Changes to a nanobody against a Zn-ribbon domain-containing OB-fold protein from Nitrospirota

Target sequence: MARKKKEPRPDVVPFEIPDRIEMNYRYSYGGISPFFRAIKEEANLLGSRCARCKKTYLPPRINCSQCYRPTKWVPLGNEGTVITCTTVYYATSRFFSKTPFVCAYIRVDGADTLLLQNIILDDVTQARPGIRVRALFRPERKGEMADFYFVPV

Starting nanobody: QVQLQESGGGLVMTGGSLRLSCAVSGRIPAYAIMAWFRQAPGKEREFVSGMSWYDGRTYSADSVKDRFTISRDKTKNTVYLQMNSLKPEDTAVYYCAAVDPLGITLSNLAEGVEYWGQGTQVTVSS

A model of the two together, with the target as the first chain:
């Protein structure tokens, strides 16, 4: 429904018409809302799979990047392998309470893509490609990436 | 091995304040949650407040979130519970705990406790 036009003519008495533009699930997370809902409600990693290309995405995609067809939701485990990682010593990284921290691309078992996430270690020097890791979810979750992180197995 | 020793309990009037301390011997893993639980006579032990050791993020039960504050001193390896505006229903034995949060929510955090303290009595009189 089109909004009523504002009429700035001085010979009329203006009144406000409250209006609301609501962009539901499509605005924040769009078609990957089930991924974030699984994090929040189930402490679970939910990937997406292209039936044609047999490629499993984590983070999920609603459409396959190769054939563009819709994907299907697939539950995944919580273990994976660090593919590449870096220790961040100097960031104006207000997303984290302290430095140093380890940020990594992790291939979760069953996924064909990489997930960017933090690894929490007692000794950051032990983070390296090839180590096995496991997702740990915070006990109170908002449905966001900060709700979980990885630790060594 | 981690050992936990609470202190700071006692008798206090309604509306008063107390600060509990939990001295930790041993190394607290970065992934751990340090938490306070309490158990009133005849009731189950319940979660009060907790802190993720790595980044200091805190969690509190709804019944205390406006009155109790968890904090830490990393140099003393000590966790605190500041209890303000105390009520008779806060009377309980308070326990410090070290929690492995794997597969755990706030409603069942006790299931992840690896180490319990011995407890300290808090009594709130009318």
């Amino acid at each position: 429904m089109a909004r009523k036009k504002k009429e700035p003519r001085p010979d009329v008495v203006p009144f406000e018409i409250p209006d609301r533009i609501e962009m539901n699930y499509r605005y924040s997370y769009g078609g990957i809302s089930p991924f974030f809902r699984a994090i929040k409600e189930e402490a679970n990693l939910l990937g997406s799979r292209c039936a044609r290309c047999k490629k499993t995405y984590l983070p999920p995609r609603i459409n396959c990047s190769q054939c563009y067809r819709p994907t299907k939701w697939v539950p995944l485990g919580n273990e994976g392998t660090v593919i590449t990682c870096t220790t961040v010593y100097y960031a104006t990284s207000r997303f984290f309470s302290k430095t140093p921290f380890v940020c990594a691309y992790i291939r979760v078992d069953g996924a064909d893509t990489l997930l960017l996430q933090n690894i929490i270690l007692d000794d950051v020097t032990q983070a390296r490609p090839g180590i096995r890791v496991r997702a740990l979810f915070r006990p109170e979750r908002k449905g966001e990436m900060a709700d979980f992180y990885f630790v060594p197995v | 091995q981690v050992q936990l020793q609470e202190s700071g309990g006692g008798l206090v009037m309604t509306g008063g304040s107390l600060r509990l301390s939990c001295a930790v011997s041993g190394r607290i893993p970065a992934y751990a949650i340090m938490a306070w639980f309490r158990q009133a006579p005849g009731k189950e032990r319940e979660f009060v407040s907790g802190m993720s050791w790595y980044d200091g993020r805190t969690y509190s039960a709804d019944s205390v979130k406006d009155r109790f504050t968890i904090s830490r001193d990393k140099t003393k390896n000590t966790v605190y519970l500041q209890m303000n505006s105390l009520k008779p229903e806060d009377t309980a034995v308070y326990y410090c705990a070290a929690v492995d949060p794997l597969g755990i929510t706030l409603s069942n955090l006790a299931e992840g406790v690896e180490y319990w303290g011995q407890g300290t009595q808090v009594t709130v009189s009318s």

The site combines target strand residues, including Arg134, Leu136 and Val151, with loops carrying Ile120 to Asp122 and Arg138 to Glu140. All three nanobody CDRs reach it. Numbering is sequential along each chain and follows no antibody scheme. Every structure and shift in binding here comes from computation, not experiment. Each mutant changes the nanobody and is compared with the reference, the best design so far.

The first mutant combines R57Q in CDR2 with I104M and L109V in CDR3, and is a poorer predicted binder. Arg57 lies against target Arg138 despite their like charges, while Ile104 and Leu109 graze target Pro139. Glutamine would remove the repulsion, but the mutant cannot be placed reliably and no single change can be blamed.

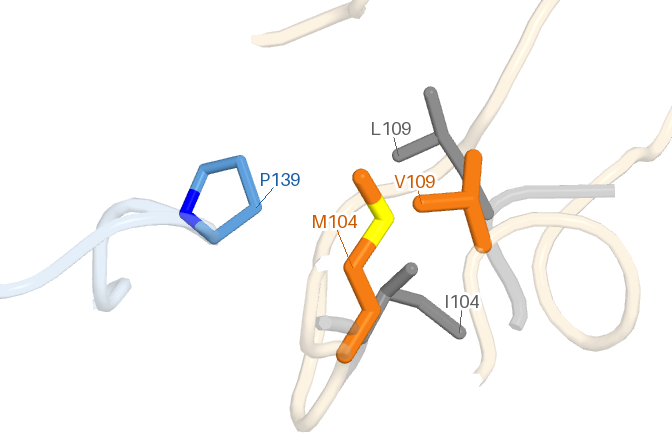
I104M and L109V near target Pro139, with old side chains gray, new ones orange and target residues blue. These views use one predicted model apiece and draw its polar contacts as dashes; the description keeps to bonds found in a majority of the models.

With Y54L in CDR2, predicted binding is reduced. Tyr54 rests on target Ile120, whereas the leucine mutant has no dependable pose. Leucine is hydrophobic too, so the ring's broad, flat shape may matter.

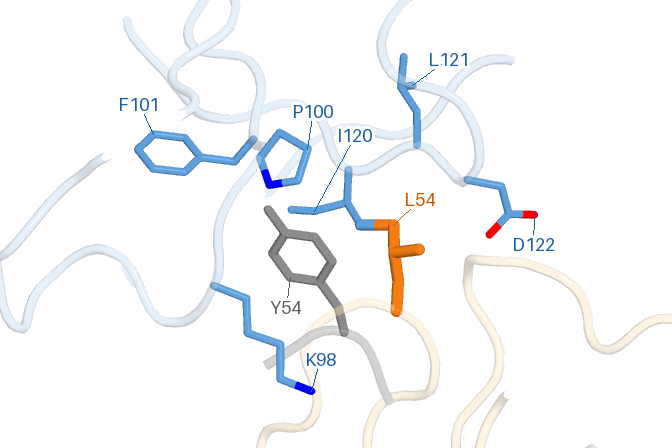
Y54L with target Lys98, Ile120 and Asp122.

Y54R, at the same position, gives a poorer predicted binder. Its placement is uncertain, but a flexible, charged chain is plausibly a worse partner than a ring for target Ile120.

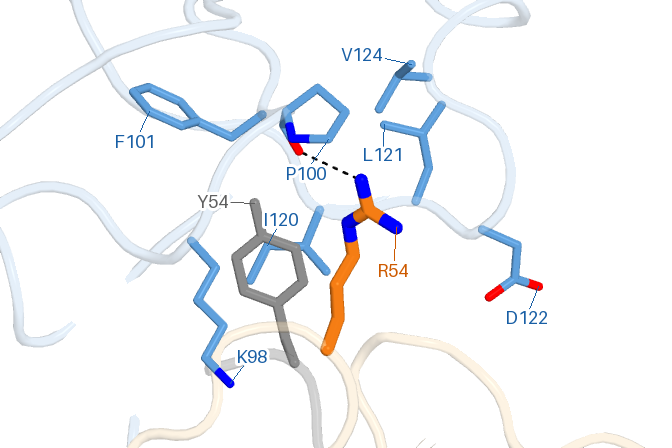
Y54R among target Lys98, Ile120, Asp122 and Val124.

For A30V, Y59W and L102Y, one in each CDR, predicted binding is reduced. The Ala30 backbone hydrogen-bonds to target Asp122, Tyr59 covers target Pro139 and Glu140, and Leu102 sits on target Arg134 and Leu136. Each replacement is larger and might crowd its site, though there is no reliable pose to check.

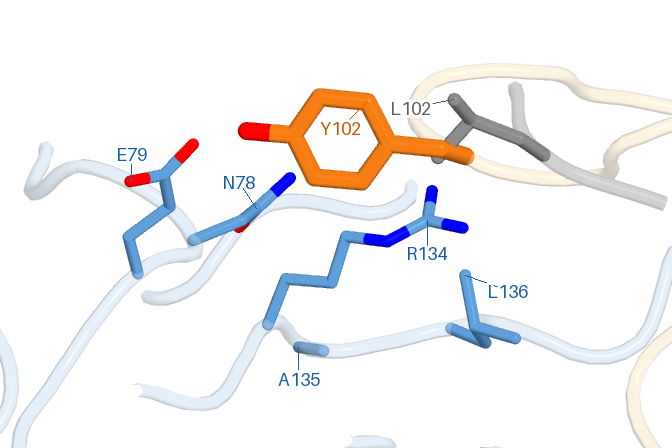
L102Y beside target Arg134, Ala135 and Leu136.

A mutant carrying Y31M, R57E and T105F is a poorer predicted binder. In CDR1, Tyr31 lies on target Leu136 and Val151, while Thr105 in CDR3 only brushes target Pro139 and Arg141. Glutamate at 57 could in principle pair with target Arg138. With the new pose unresolved, the loss of the Tyr31 ring is just one possible cause.

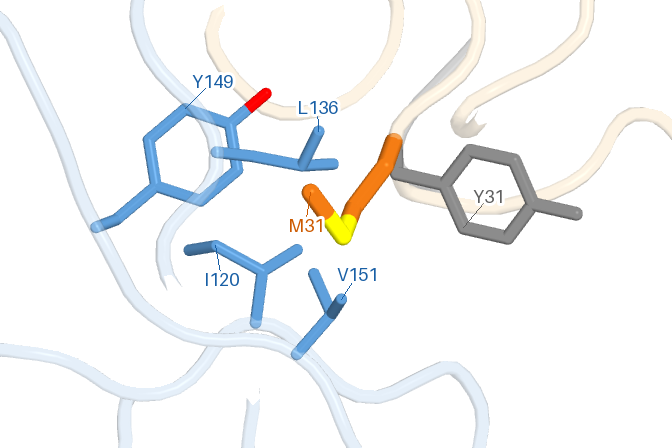
Y31M near target Leu136, Tyr149 and Val151, with the mutant laid onto the reference pose.

Y54V leaves predicted binding reduced. No trustworthy pose emerges, and valine may be too short to cover target Ile120 as tyrosine does. So far, neither an aliphatic nor a basic side chain substitutes for the ring.

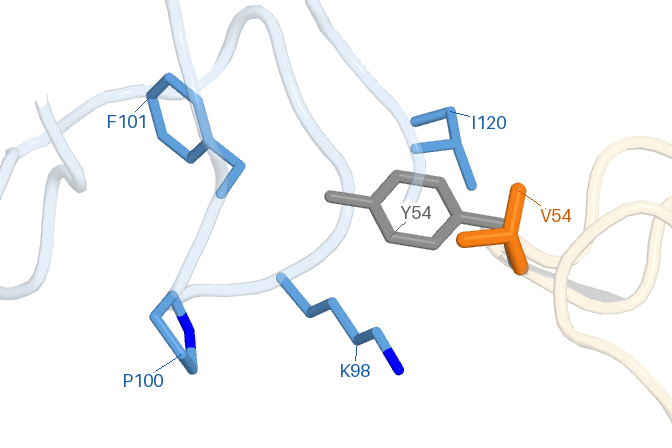
Y54V near target Lys98 and Ile120, with the mutant overlaid on the reference pose.

G103N in CDR3 makes a better predicted binder and becomes the reference. Gly103 has no lasting contact, whereas Asn103 lightly touches target Ala43, Asn78 and Phe137. A small polar side chain may fill unused space here, although such light contacts only partly explain the gain.

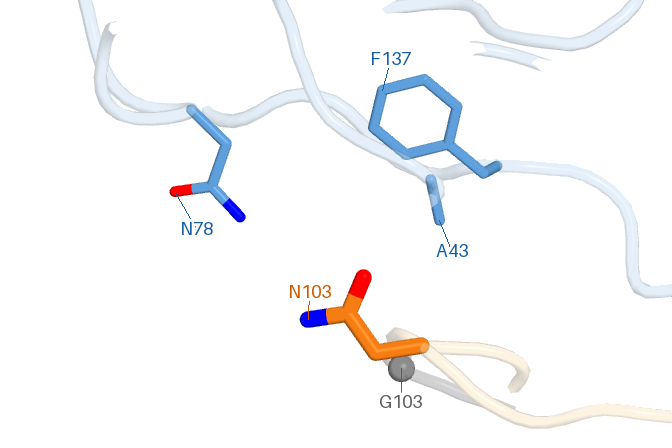
G103N with target Ala43, Asn78 and Phe137.

With P101W, also in CDR3, predicted binding is sharply reduced. Pro101 only skims target Leu136 and Phe137, yet the tryptophan mutant cannot be positioned with confidence. Proline restricts the backbone and may hold the loop in shape, or the indole may simply be too large.

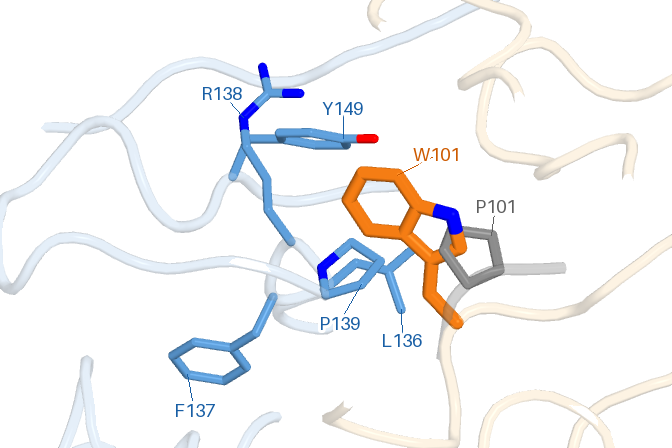
P101W near target Leu136, Phe137 and Pro139.

Together, A30S, W53R and Y54F improve predicted binding, and all are carried forward. Ser30 keeps the backbone hydrogen bond to target Asp122 and adds one through its hydroxyl, a natural partner for a carboxylate. In the outgoing reference, Tyr54 lies on target Ile120 and Tyr149 and hydrogen-bonds to target Arg138. Phe54 retains only the Ile120 contact, so the hydroxyl appears dispensable in this combination. Position 53 makes no stable contact before or after. The serine bond is a plausible contributor, but it is not tested alone.

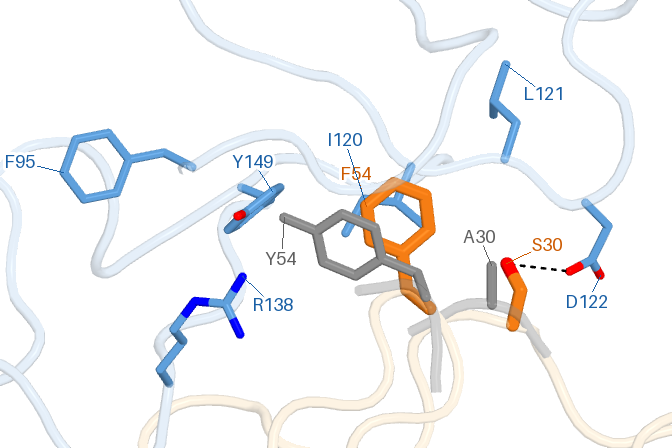
Y54F and A30S with target Ile120, Asp122, Arg138 and Tyr149.

The combination R57T, T105S and E114K is a poorer predicted binder. Thr57 removes the like-charge pairing with target Arg138 but also most of the packing against it. Ser105 grazes target Pro139 and Arg141 just as threonine does, and CDR3 position 114 has no persistent contact either way. These small differences do not clearly explain the decline.

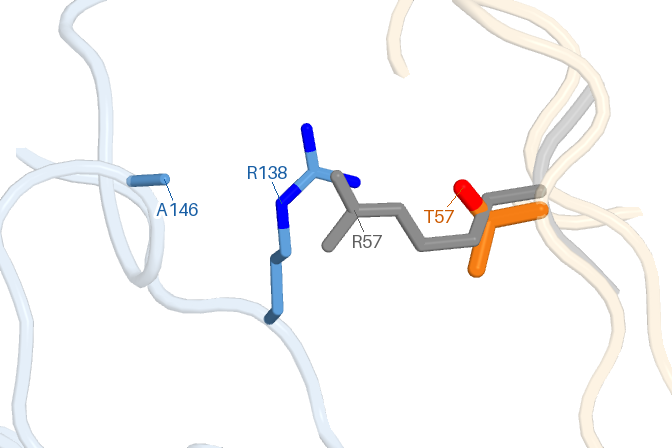
R57T beside target Arg138 and Ala146.

Predicted binding is greatly reduced by L102I, L106W and L109M in CDR3. In the reference, Leu102 rests on target Leu136, Leu106 on target Pro139 and Glu140, and Leu109 on Pro139 as well. The replacements are all hydrophobic, yet the mutant has no dependable pose. This surface may be sensitive to side-chain shape as well as polarity.

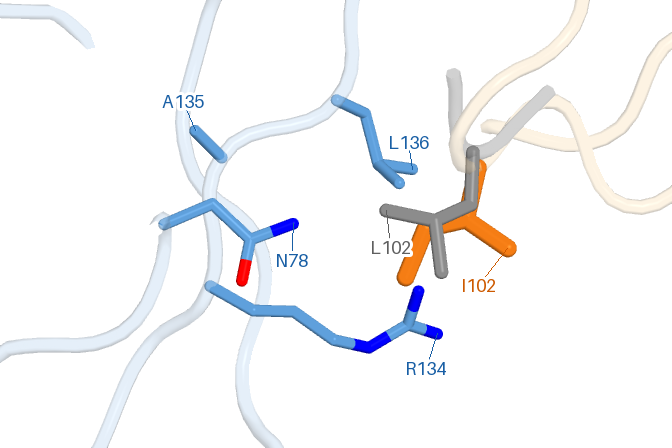
L102I near target Arg134, Ala135 and Leu136.

S30R, D100Y and L106Q give a much poorer predicted binder. Arg30 keeps the backbone bond to target Asp122, trades the serine's hydrogen bond for packing there, and bonds to the backbone of target Leu121. In CDR3, Tyr100 loses the salt bridge from Asp100 to target Arg134, and Gln106 gives up the leucine's hold on target Pro139 and Glu140. Nanobody Pro101 also stops packing against target Leu136. The CDR3 losses probably outweigh anything arginine adds.

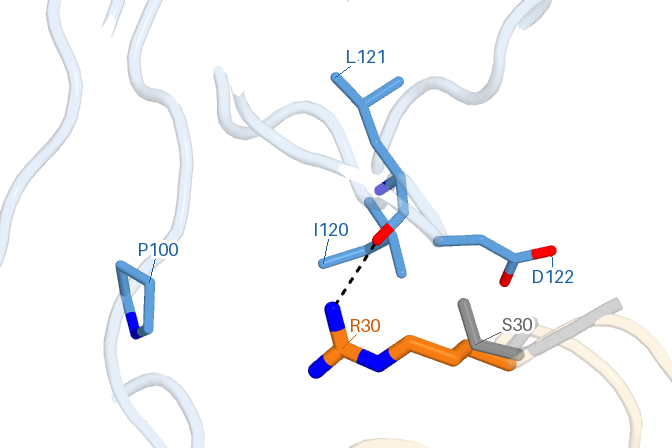
S30R with target Ile120, Leu121 and Asp122.

With S52V, R57T, T105S and N108K, predicted binding is improved, and this mutant becomes the reference. In CDR2, Val52 adds a light touch on target Tyr149 to the serine's with target Arg138, and Thr57 again removes the like charge beside Arg138. Ser105 grazes only target Pro139, and position 108 has no regular contact.

Other contacts shift too. Nanobody Asn103 now hydrogen-bonds to the backbone of target Ala135 and lies against target Leu136, while framework Arg72 comes near the like-charged target Lys98. Nanobody Leu102 and Leu109 lose their packing, and Ile104 loses a backbone bond to target Arg141. CDR3 may be settling differently. R57T and T105S also occur in an earlier, poorer mutant, so the accompanying changes evidently matter.

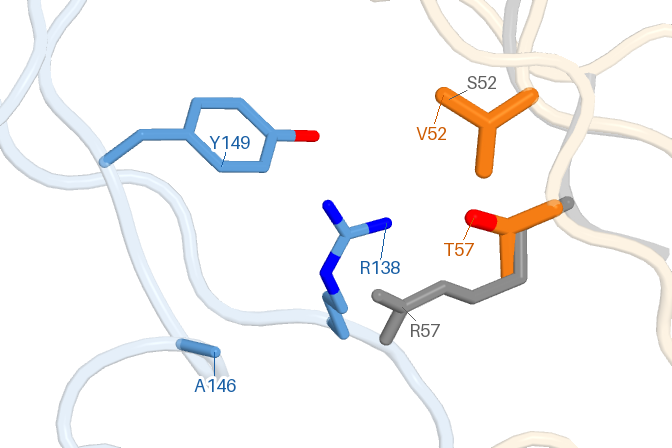
R57T and S52V near target Arg138, Ala146 and Tyr149.

A110K in CDR3 leaves predicted binding essentially unchanged and is not kept. Neither alanine nor lysine engages the target, consistent with a position outside the interface.

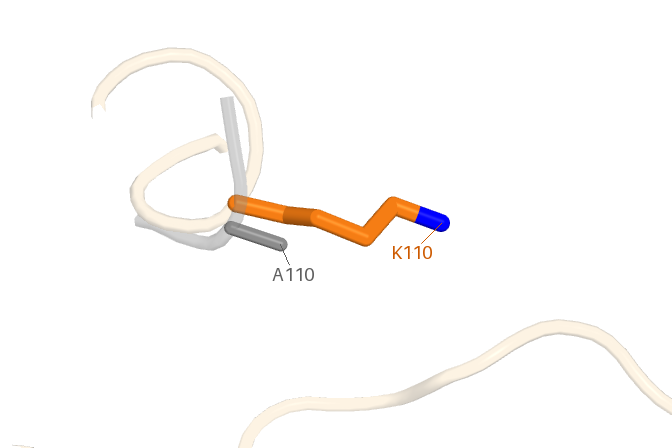
A110K, with no target residue close enough to draw.

E114K on its own yields a better predicted binder, the new reference. Neither residue has a stable target contact, so the contacts offer no explanation. An effect on loop shape or overall charge is possible. The same change is part of an earlier, poorer combination, a reminder that a group's outcome need not apply to each member.

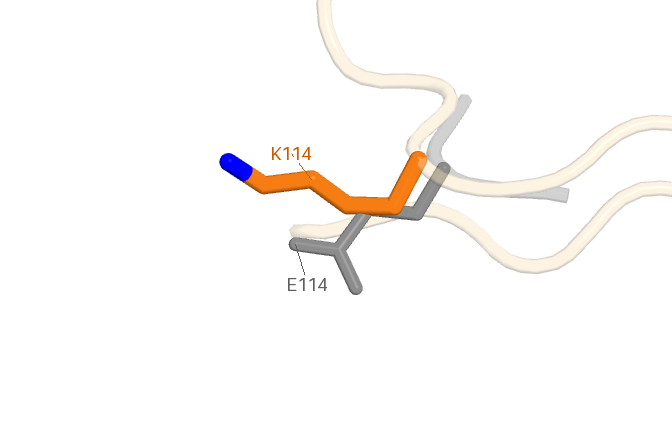
E114K, with no target residue within drawing distance.

S30A, R53W, F54Y and T57R restore starting residues, and predicted binding is much reduced. Ala30 keeps only the backbone bond to target Asp122, and position 53 still has no steady partner. Tyr54 stays on target Ile120 and bonds to the backbone of target Lys98, but loses the contact Phe54 now makes with target Tyr149. Arg57 brings back both packing and like charge at target Arg138, while framework Lys74 is no longer close to Lys98. The result supports the reference residues as a set.

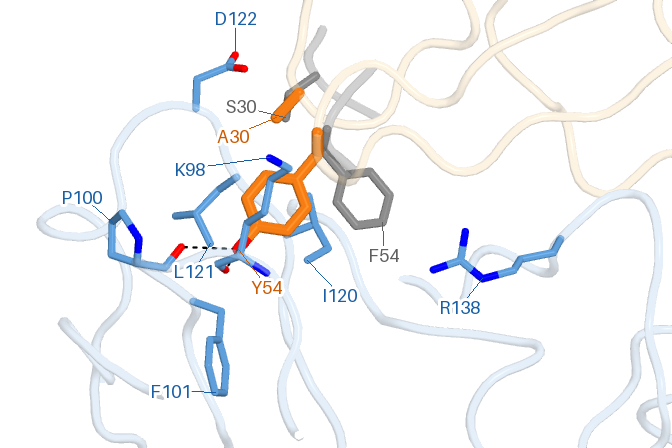
F54Y and S30A with target Lys98, Ile120, Asp122 and Arg138.

The F54E mutant is a far poorer predicted binder. Phe54 sits against target Ile120 and Tyr149, whereas the glutamate mutant has no reliable pose. Although target Lys98 and Arg138 are nearby, a carboxylate apparently cannot replace the ring's hydrophobic packing, in keeping with the other nonaromatic changes here.

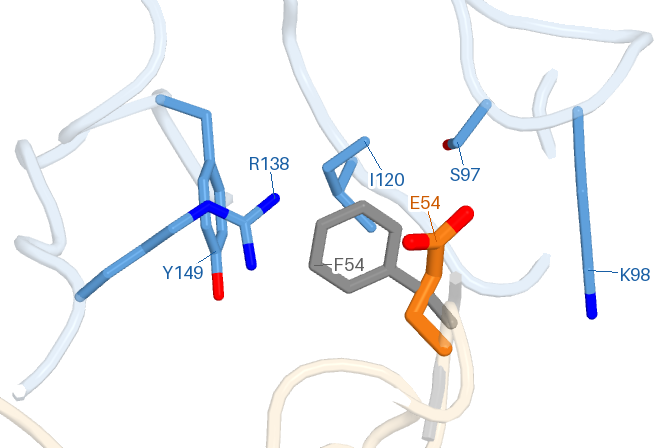
F54E among target Lys98, Ile120, Arg138 and Tyr149.

For I33L, Y59D and I104T, predicted binding is strongly reduced. Ile33 in CDR1 and Tyr59 both press on target Pro139, and Ile104 touches it lightly. Tyr59 also covers target Glu140, which an aspartate could repel. The new pose is uncertain, so weaker packing around the proline and charge repulsion remain inferences.

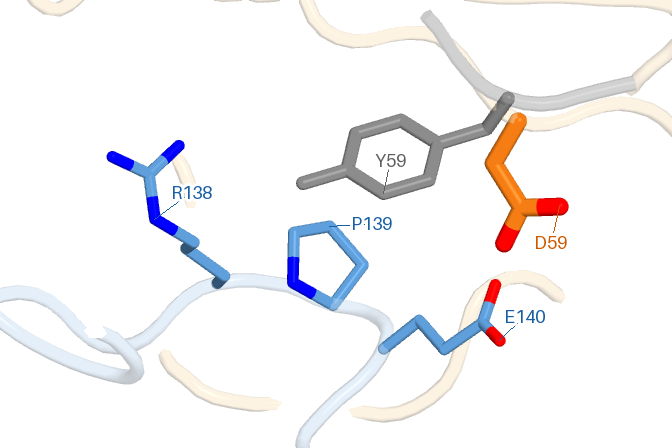
Y59D near target Arg138, Pro139 and Glu140.

The best design overall is the reference produced by E114K alone. It carries A30S, S52V, W53R, Y54F, R57T, G103N, T105S, N108K and E114K, has a confidently modelled interface, and is a far better predicted binder than the starting nanobody.

Final nanobody: QVQLQESGGGLVMTGGSLRLSCAVSGRIPSYAIMAWFRQAPGKEREFVSGMVRFDGTTYSADSVKDRFTISRDKTKNTVYLQMNSLKPEDTAVYYCAAVDPLNISLSKLAEGVKYWGQGTQVTVSS

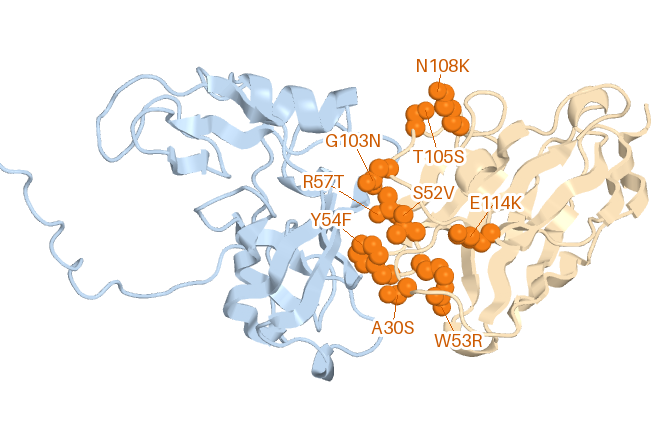
The whole final complex, with the target pale blue, the nanobody pale orange and side chains that differ from the start as orange spheres.

The predictions favor a binder that covers this target's hydrophobic patches and pairs with the polar groups around them. The clearest preference is for an aromatic ring at nanobody position 54, against target Ile120 and Tyr149. Another is for asparagine over glycine at 103, where the final model has it hydrogen-bonding to the backbone of target Ala135 and Phe137 and lying against Leu136 and Phe137. Lysine at 114 is also favored, for reasons the contacts do not show.

The remaining positions rest on the modelled contacts and on grouped changes. Nanobody Ile33, Tyr59 and Leu106 supply hydrophobic packing around target Pro139, with Leu106 adding a backbone-to-backbone hydrogen bond. Tyr31 lays a ring on target Leu136 and Val151 and hydrogen-bonds to target Arg134. A small hydroxyl side chain at 30 suits target Asp122, and the acidic Asp55 forms a salt bridge with target Arg138, with a neutral threonine at 57 alongside.

The predictions disfavor aliphatic or charged residues at 54 and tryptophan in place of Pro101. Less specifically, they disfavor combinations that disturb the packing around target Pro139 or Leu136, even when the replacements are hydrophobic.